Designing a nanobody against Paenibacillus CheW

The target is CheW from Paenibacillus, an adaptor protein of bacterial chemotaxis. The site is a surface made mostly of strands and loops, with hydrophobic side chains set among polar and charged ones.

Target sequence: MNEWGEEMTVRRLLPVTDTEEVGIVEFLLGNDLYCTYVQQVREVINTIPVTPVPLAHPYMEGLIQFRGEAIAVIDLAKCFGYPSARRTGQIQGKYIIAEMKNNKAAAFHVHEALRINQFNPAKMNQTIEAVQVQRGFSQRIVQVEGKLLVLLDFEKVIETISAD

Starting nanobody sequence: EVQLVESGGGLVQAGGSLRLFCAASGFTVSSYEMAWLRQAPGKRREWVALILTNGNTFYADSVKDRFTISRDNAKNTVSLQMNSLKPEDTAIYFCARWSPDENPLWGQGTQVTVSS

The two are predicted to dock like this:
């Protein structure tokens, strides 16, 4: 069972230096390993009903009400060419609630949330490669504990969708 | 039995090309992240190329624009086309399968030697 089998708050302060630990939240799009910076993540929750928004960007599913906020839901799987995590009549997957600029939040719809991890770019077996752009989105590869994960900056994902 | 077998390695002059193949048995390559890694003498194993289940590909900066990873689902193989080879590309090349919750499955590797 992944550590996201229940709702929990994952955002916390990490000791950060130029070459020290980098915190990540691991998740799946399809059967592929992705991650994002833990500092960007407020919470991982089960899906809740979405209110559609007319004429919204094709990657926006709609709005949810969460803790007194109206939060946009982004179909992250669709952004990267996977089948949507949304199902007819029933929503599946998880929402990663992320902190955005300007005191806004967004929900990123993923197929599964796995775990929180840390890595140190200075260690031989834990690296971050340069940014590569695919499908218009900036992506990096990290190697953590022998795994290769696609690292996404959720703020840049929103920026890309907003500029489109 | 789940297995990966690399082939196509050999000796090649600098500037030349070589194509590696990875044959998978016991699973479907299109259902997993697949990668090529390499290990030169006295160095750590480093990733070279990655192909995701959605077909997107990624490359280490050292091989970008020279190497191409591809997948042949009908033959259940992954290949690595290596162009403009340099002596620094000399290594044992490994094919790997990533699982979301497990360590990678490795092949035994194939030697590539690039002479000046």
């Amino acid at each position: 069972m992944n550590e996201w089998g229940e709702e929990m708050t994952v955002r916390r302060l990490l000791p950060v230096t130029d070459t020290e630990e980098v915190g990540i939240v691991e998740f799946l799009l399809g059967n592929d390993l992705y991650c994002t910076y833990v500092q960007q993540v407020r919470e991982v929750i089960n899906t809740i009903p979405v209110t559609p928004v007319p004429l919204a960007h094709p990657y926006m599913e709609g709005l949810i009400q969460f803790r007194g906020e109206a939060i946009a839901v982004i179909d992250l799987a669709k952004c990267f060419g996977y089948p949507s995590a949304r199902r007819t009549g029933q929503i599946q997957g998880k929402y990663i609630i992320a902190e955005m600029k300007n005191n806004k939040a967004a929900a990123f719809h993923v197929h599964e949330a796995l775990r929180i991890n840390q890595f140190n770019p200075a260690k031989m077996n834990q690296t971050i490669e340069a940014v590569q752009v695919q499908r218009g989105f900036s992506q990096r590869i990290v190697q953590v504990e022998g795994k290769l994960l696609v690292l996404l900056d959720f703020e840049k994902v929103i920026e890309t969708i907003s500029a489109d | 039995e789940v297995q990966l077998v690399e082939s196509g390695g050999g000796l090649v002059q600098a500037g030349g090309s070589l194509r590696l193949f990875c044959a998978a048995s016991g699973f479907t390559v299109s259902s997993y992240e697949m990668a090529w890694l390499r290990q030169a003498p006295g160095k750590r194993r480093e990733w070279v190329a990655l192909i995701l289940t959605n077909g997107n590909t990624f490359y280490a900066d050292s091989v970008k624009d020279r190497f191409t990873i591809s997948r042949d689902n009908a033959k259940n193989t992954v290949s690595l086309q290596m162009n403009s080879l340099k002596p620094e590309d000399t290594a044992i090349y490994f094919c790997a399968r990533w699982s979301p919750d497990e360590n990678p499955l490795w092949g035994q590797g194939t030697q590539v030697t690039v002479s000046s």

The site includes CheW Leu28, Asn31 to Tyr34, Phe80, Tyr82 and many residues between Met124 and Val150. Numbering runs sequentially along each chain and follows no antibody scheme. All structures, and all verdicts on how an edit affects binding, are computed rather than measured. Edits are made to the nanobody, always on the template, meaning the best design so far.

1. What does L52N, in CDR2, do to the starting design? Prediction: It is predicted to be very damaging. Leu52 rests against CheW Asp32, Tyr34 and Val150, and with asparagine the nanobody cannot be placed reliably. A polar amide may be a poor substitute beside the target's ring and valine, at least in this background.

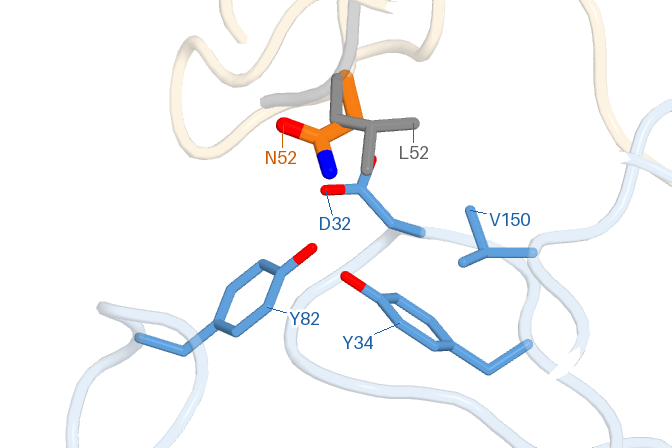
L52N is overlaid on the template's pose near CheW Asp32, Tyr34 and Val150, with the old side chain gray, the new one orange and target residues blue. These views use one predicted model apiece and draw its polar contacts as dashes; the text counts only contacts that most of the models share.

2. How does the CDR2 pair L50E/N54D fare? Prediction: Predicted binding is far weaker, and no dependable complex emerges. In the template, Leu50 meets CheW Leu148, while Asn54 hydrogen-bonds to the target's Tyr82 and Phe80 backbone. Glutamate may bury a charge, and aspartate cannot donate a side-chain hydrogen bond, so either edit could be responsible.

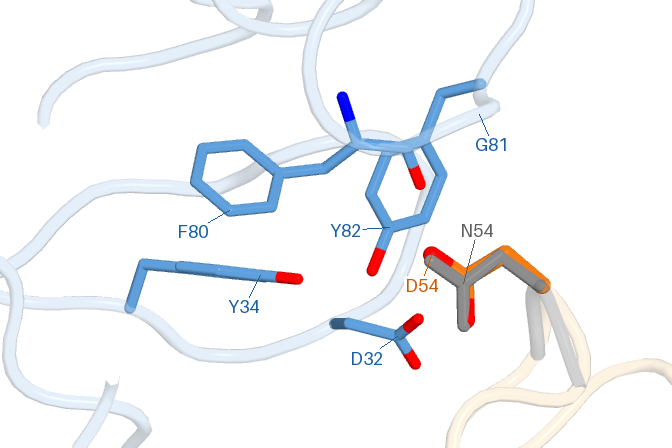
N54D is overlaid on the template's pose beside CheW Phe80, Gly81 and Tyr82.

3. What follows from P104S in CDR3? Prediction: The edit is predicted to be very harmful, leaving the binding mode uncertain. Pro104 only grazes CheW Gly146, so its contacts do not explain the loss. Its rigid ring may help shape the loop.

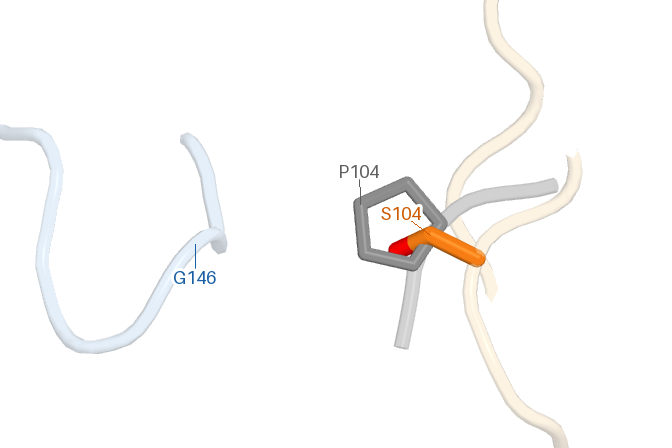
P104S is superimposed on the template's pose near CheW Gly146.

4. What happens with S31G/L52N/W98F, one edit in each CDR? Prediction: Predicted binding is improved, and this design becomes the template. Gly31 keeps serine's backbone hydrogen bond to CheW Asn31, which needs no side chain. Asn52 retains the contact with CheW Asp32 but gives up the target's Tyr34 and Val150. Phe98 lies against CheW Lys147 and Leu148 as tryptophan does, without the hydrogen bond to the target's Gly146 backbone. Since L52N alone is predicted to be damaging, one or both of its companions apparently compensate, though the contacts do not show how.

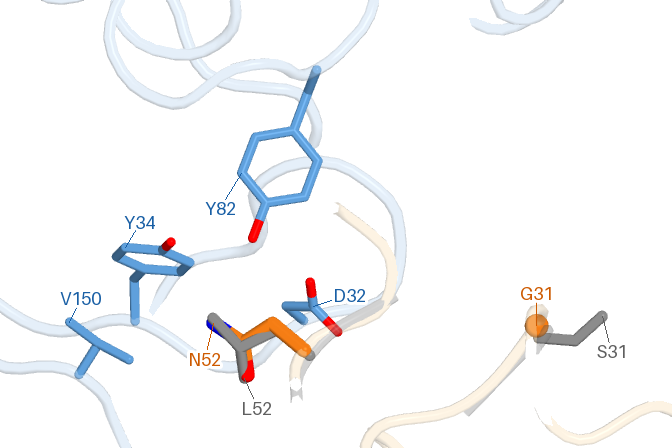
L52N and S31G are shown with CheW Asp32, Tyr34, Tyr82 and Val150.

5. How does G31T/L50F, spanning CDR1 and CDR2, compare with the template? Prediction: Predicted binding is reduced. Thr31 loses the backbone hydrogen bond to CheW Asn31 and hardly reaches that residue. Phe50 keeps leucine's contact with CheW Leu148 and adds the target's Ile141. The lost bond or crowding by the ring may outweigh the added contact.

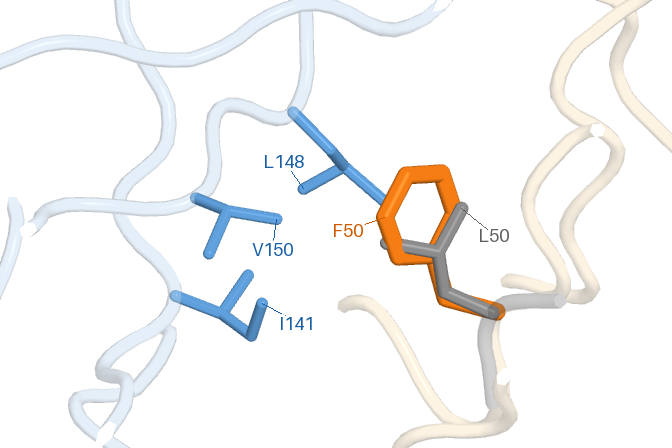
L50F is shown beside CheW Ile141, Leu148 and Val150.

6. What is the effect of T53V/N56S/D101L, in CDR2 and CDR3? Prediction: Predicted binding is much weaker, with no reliable placement. Thr53 hydrogen-bonds to CheW Asp32 through both backbone and side chain, Asn56 touches CheW Gln134, and Asp101 skims CheW Arg115. Valine lacks threonine's hydroxyl, a plausible cause that this design does not isolate.

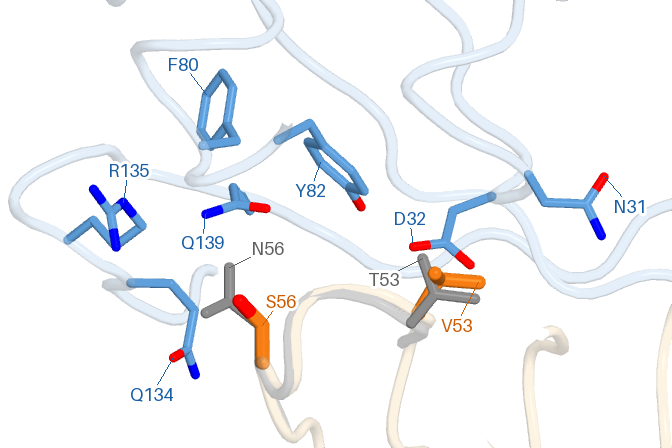
N56S and T53V are overlaid on the template's pose near CheW Asp32 and Gln134.

7. What comes of A35Q/F58H, in CDR1 and CDR2? Prediction: The pair is predicted to be highly damaging, and the complex cannot be modelled with confidence. Phe58 spreads across CheW Gln132, Gln134, Gln139, Ile141 and Val150, a surface that the smaller, more polar histidine may cover poorly. Ala35 just reaches CheW Leu148, and there may be little room for glutamine.

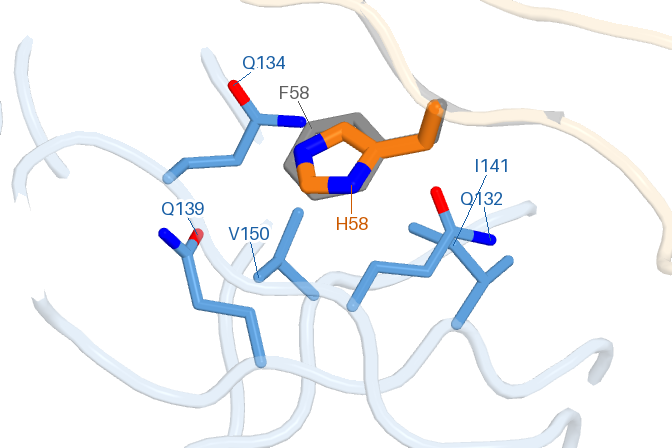
F58H is laid onto the template's pose among CheW Gln132, Gln139, Ile141 and Val150.

8. How does CDR2 respond to N56T/F58W? Prediction: These edits are predicted to be harmful together. Thr56 preserves the contact with CheW Gln134. Trp58 keeps the target's Gln132, Ile141 and Val150 but loses its Gln134 and Gln139, suggesting that the larger ring fits differently. New backbone hydrogen bonds from nanobody Ser99 and Glu102 to CheW Lys147 do not rescue the design.

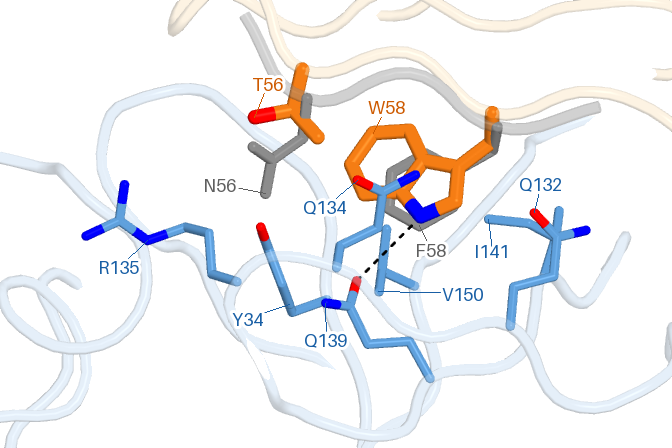
F58W and N56T are shown with CheW Gln132, Gln134, Ile141 and Val150.

9. What about N54W/T57L/F58L, all in CDR2? Prediction: Predicted binding is greatly reduced. Trp54 trades asparagine's hydrogen bonds for one to the CheW Gly81 backbone and lies along the target's Gly81 to Pro83. Leu57 loses threonine's backbone bond to CheW Gln134, while Leu58 leaves the target's Gln132 and Gln134 and picks up its Ala130. The whole nanobody shifts, and framework Arg44 parts from CheW Met124, so the cost may be spread across the interface.

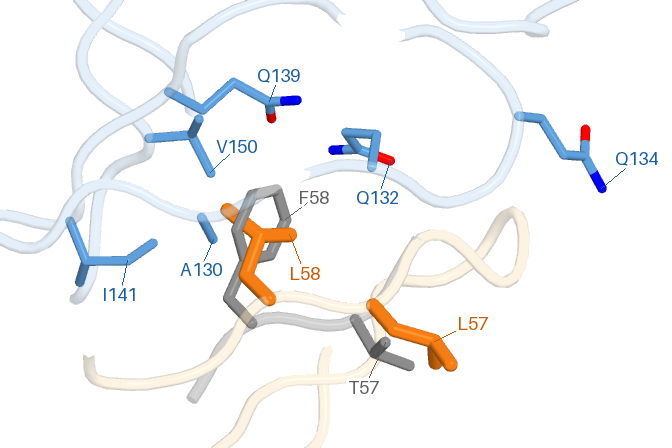
F58L and T57L are shown with CheW Ala130, Gln132, Gln134 and Ile141.

10. Where does N52L/N56F, also in CDR2, lead? Prediction: Predicted binding is stronger, and both edits enter the template. Leu52 regains CheW Tyr34 and Val150. Where Asn56 meets only CheW Gln134, Phe56 also reaches the target's Phe80, Arg135 and Gln139, and nanobody Leu50 gains CheW Ile141. An aromatic ring can lie against another ring and along the carbon stems of long polar side chains. Both edits plausibly bury more surface, but their shares cannot be separated.

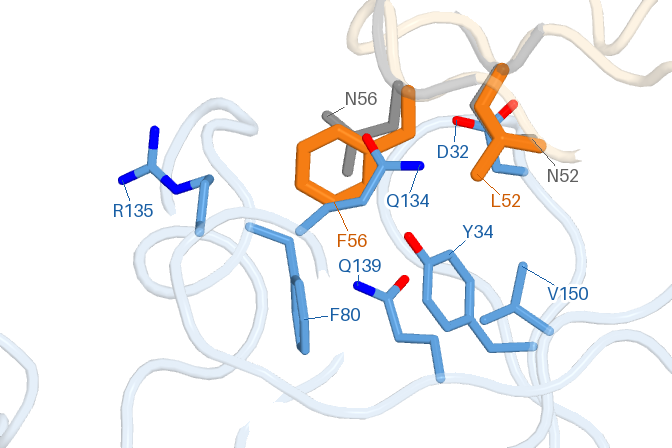
N56F and N52L are shown with CheW Tyr34, Phe80, Gln134, Arg135 and Val150.

11. What does the CDR2 combination N54Y/F58Y do? Prediction: It is predicted to be damaging. Tyr54 touches CheW Tyr82 and Pro83 but forfeits both of asparagine's hydrogen bonds. Tyr58 keeps phenylalanine's contacts and adds a hydrogen bond to CheW Gln139, which nanobody Phe56 no longer reaches. The new bond may not repay these losses.

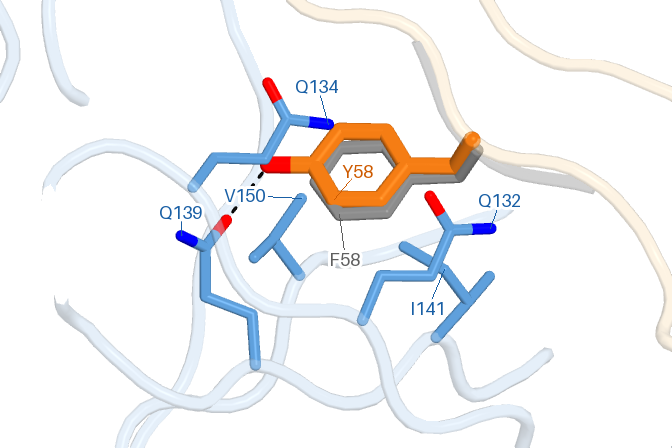
F58Y is shown among CheW Gln132, Gln134, Gln139, Ile141 and Val150.

12. How does L50H, in CDR2, fare alone? Prediction: Predicted binding is weaker. Histidine meets the same CheW residues as leucine, Ile141 and Leu148, and framework Arg44 even gains a hydrogen bond to CheW Asn125. The likely cost is chemical, since a polar ring now faces two hydrocarbon side chains that offer it no hydrogen-bond partner.

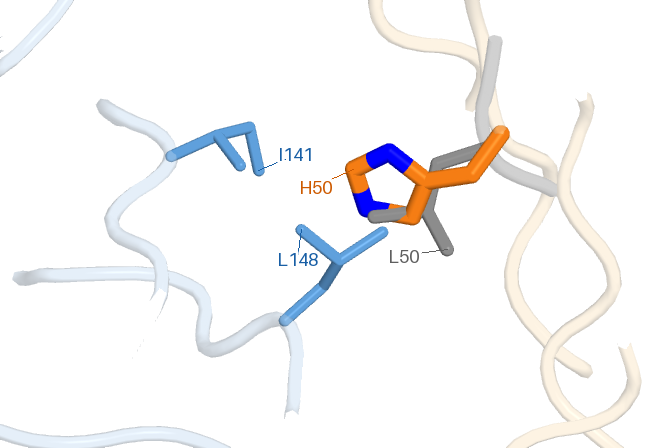
L50H is shown next to CheW Ile141 and Leu148.

13. What results from F58W/F98L/P104L, in CDR2 and CDR3? Prediction: The set is predicted to be very harmful. Trp58 gains CheW Ala130 and Arg140 but loses the target's Gln134. Leu98 keeps CheW Leu148 and lets go of its neighbor Lys147, while Leu104 lacks even proline's faint contact with the target. Nanobody Leu50 and Phe56 lose contacts too. Altered ring fit and loop shape could both contribute.

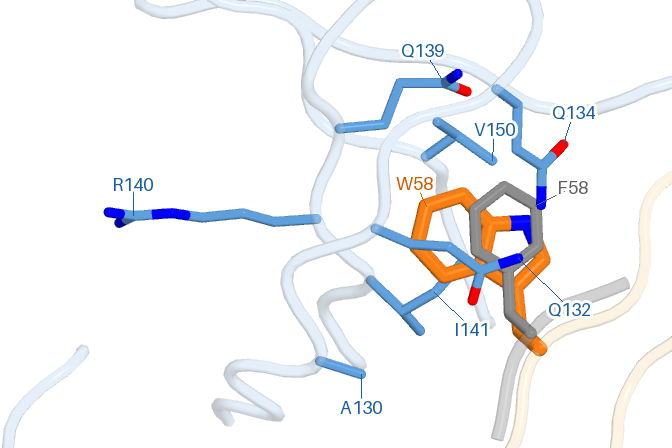
F58W is shown with CheW Ala130, Gln134, Gln139, Arg140 and Ile141.

14. How does the template take L52V/N54W/F56K in CDR2? Prediction: Predicted binding is sharply reduced, and no trustworthy arrangement is found. Valine shortens the side chain facing CheW Tyr34 and Val150, and tryptophan removes the amide that bonds to CheW Phe80 and Tyr82. Lysine replaces a ring with a positive charge near CheW Arg135. Any of these might disrupt the interface.

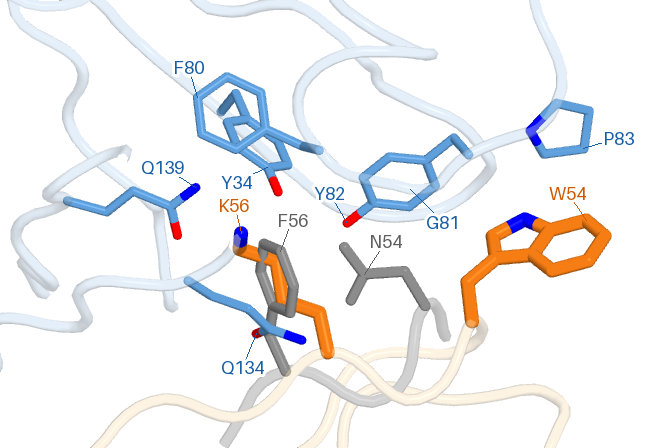
N54W and F56K are overlaid on the template's pose near CheW Phe80, Tyr82 and Gln134.

15. What happens when F98W restores the starting residue in CDR3? Prediction: The reversal is predicted to be harmful. Phe98 sits against CheW Lys147 and Leu148, whereas tryptophan now only brushes them and the target's Gly146. Nanobody Leu50 also loses CheW Ile141. The smaller ring seems to seat better in this background, which suggests that W98F contributes to the result of design 4.

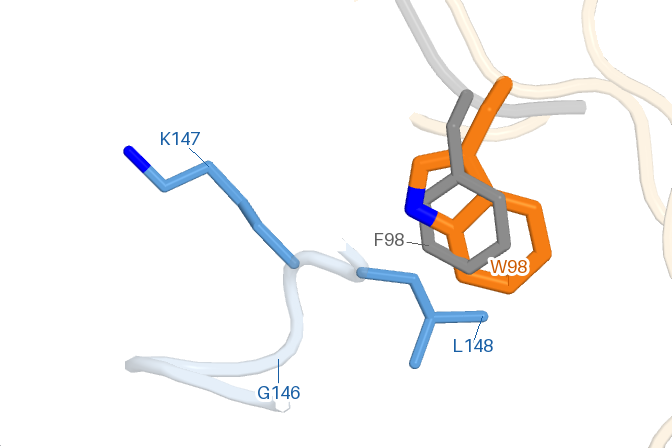
F98W is shown beside CheW Gly146, Lys147 and Leu148.

16. What does P100L do in CDR3? Prediction: It leaves predicted binding weaker. Leucine retains the contact with CheW Leu28 and the backbone hydrogen bond to CheW Lys147, while exchanging the target's Asn31 for its Leu114. That exchange does not clearly explain the result, and proline's restraint on the loop may matter more.

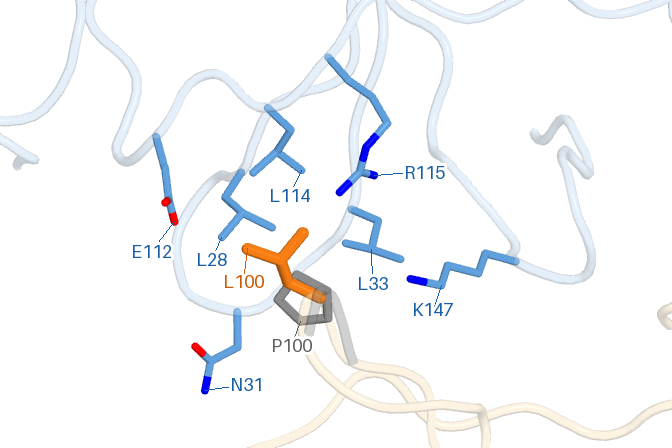
P100L is shown with CheW Leu28, Asn31, Leu114 and Lys147.

17. What is the effect of E33M in CDR1? Prediction: The edit is predicted to be advantageous and is carried forward. Glu33 hydrogen-bonds to the CheW Leu33 backbone but holds its negative charge close to CheW Asp32. Methionine gives up that bond and settles against the target's Asp32, Leu33 and Leu148. Relief of repulsion and added nonpolar contact probably outweigh the losses, which include Leu50's contact with CheW Ile141 and Phe98's with CheW Lys147.

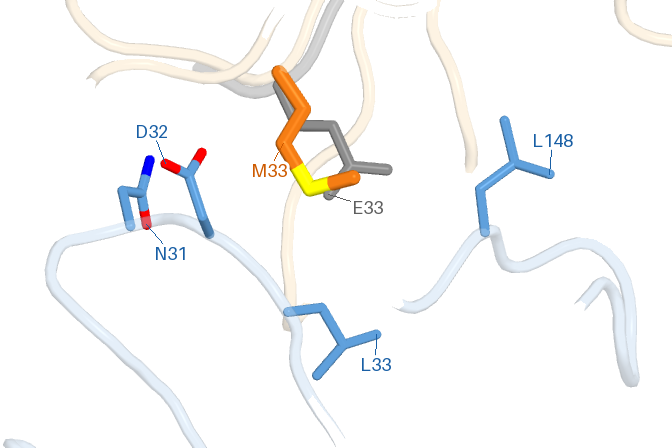
E33M is shown with CheW Asn31, Asp32, Leu33 and Leu148.

The best design overall is design 17, which carries S31G/E33M/N56F/W98F relative to the start. Its predicted binding is far stronger than the starting nanobody's, and its interface is modelled with confidence.

Final nanobody sequence: EVQLVESGGGLVQAGGSLRLFCAASGFTVSGYMMAWLRQAPGKRREWVALILTNGFTFYADSVKDRFTISRDNAKNTVSLQMNSLKPEDTAIYFCARFSPDENPLWGQGTQVTVSS

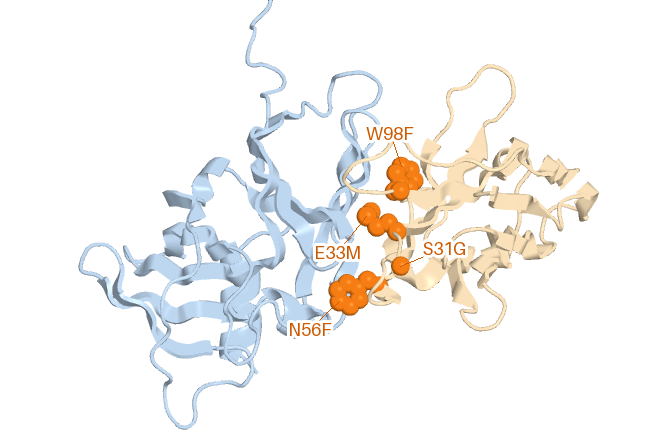
The final complex shows CheW in pale blue and the nanobody in pale orange, with side chains that differ from the start as orange spheres.

Against this target, the predictions favor nonpolar side chains of suitable size over the strand surface. Nanobody Met33, Leu50, Phe98 and framework Trp47 gather around CheW Leu148, while Leu52 covers CheW Tyr34 and Val150. Phenylalanines at nanobody positions 56 and 58 span the target's Gln134 and Gln139 and adjoining hydrophobic residues. Single edits support the choices at 33, 50, 52 and 98, although asparagine at 52 is accommodated in one background. The evidence for Gly31, Phe56 and Phe58 comes only from combinations, and Trp47 is untested.

Around this core, the favored designs keep small polar side chains: Thr53 bonding to CheW Asp32, and Asn54 to CheW Phe80 and Tyr82. They also keep the backbone bond from position 31 to CheW Asn31 and the CDR3 prolines at 100 and 104. The predictions argue against a negative charge at nanobody position 33, a polar residue at 50 and tryptophan in place of Phe98. Less certainly, they also disfavor bulky rings at 54 and the replacements tried for Phe58.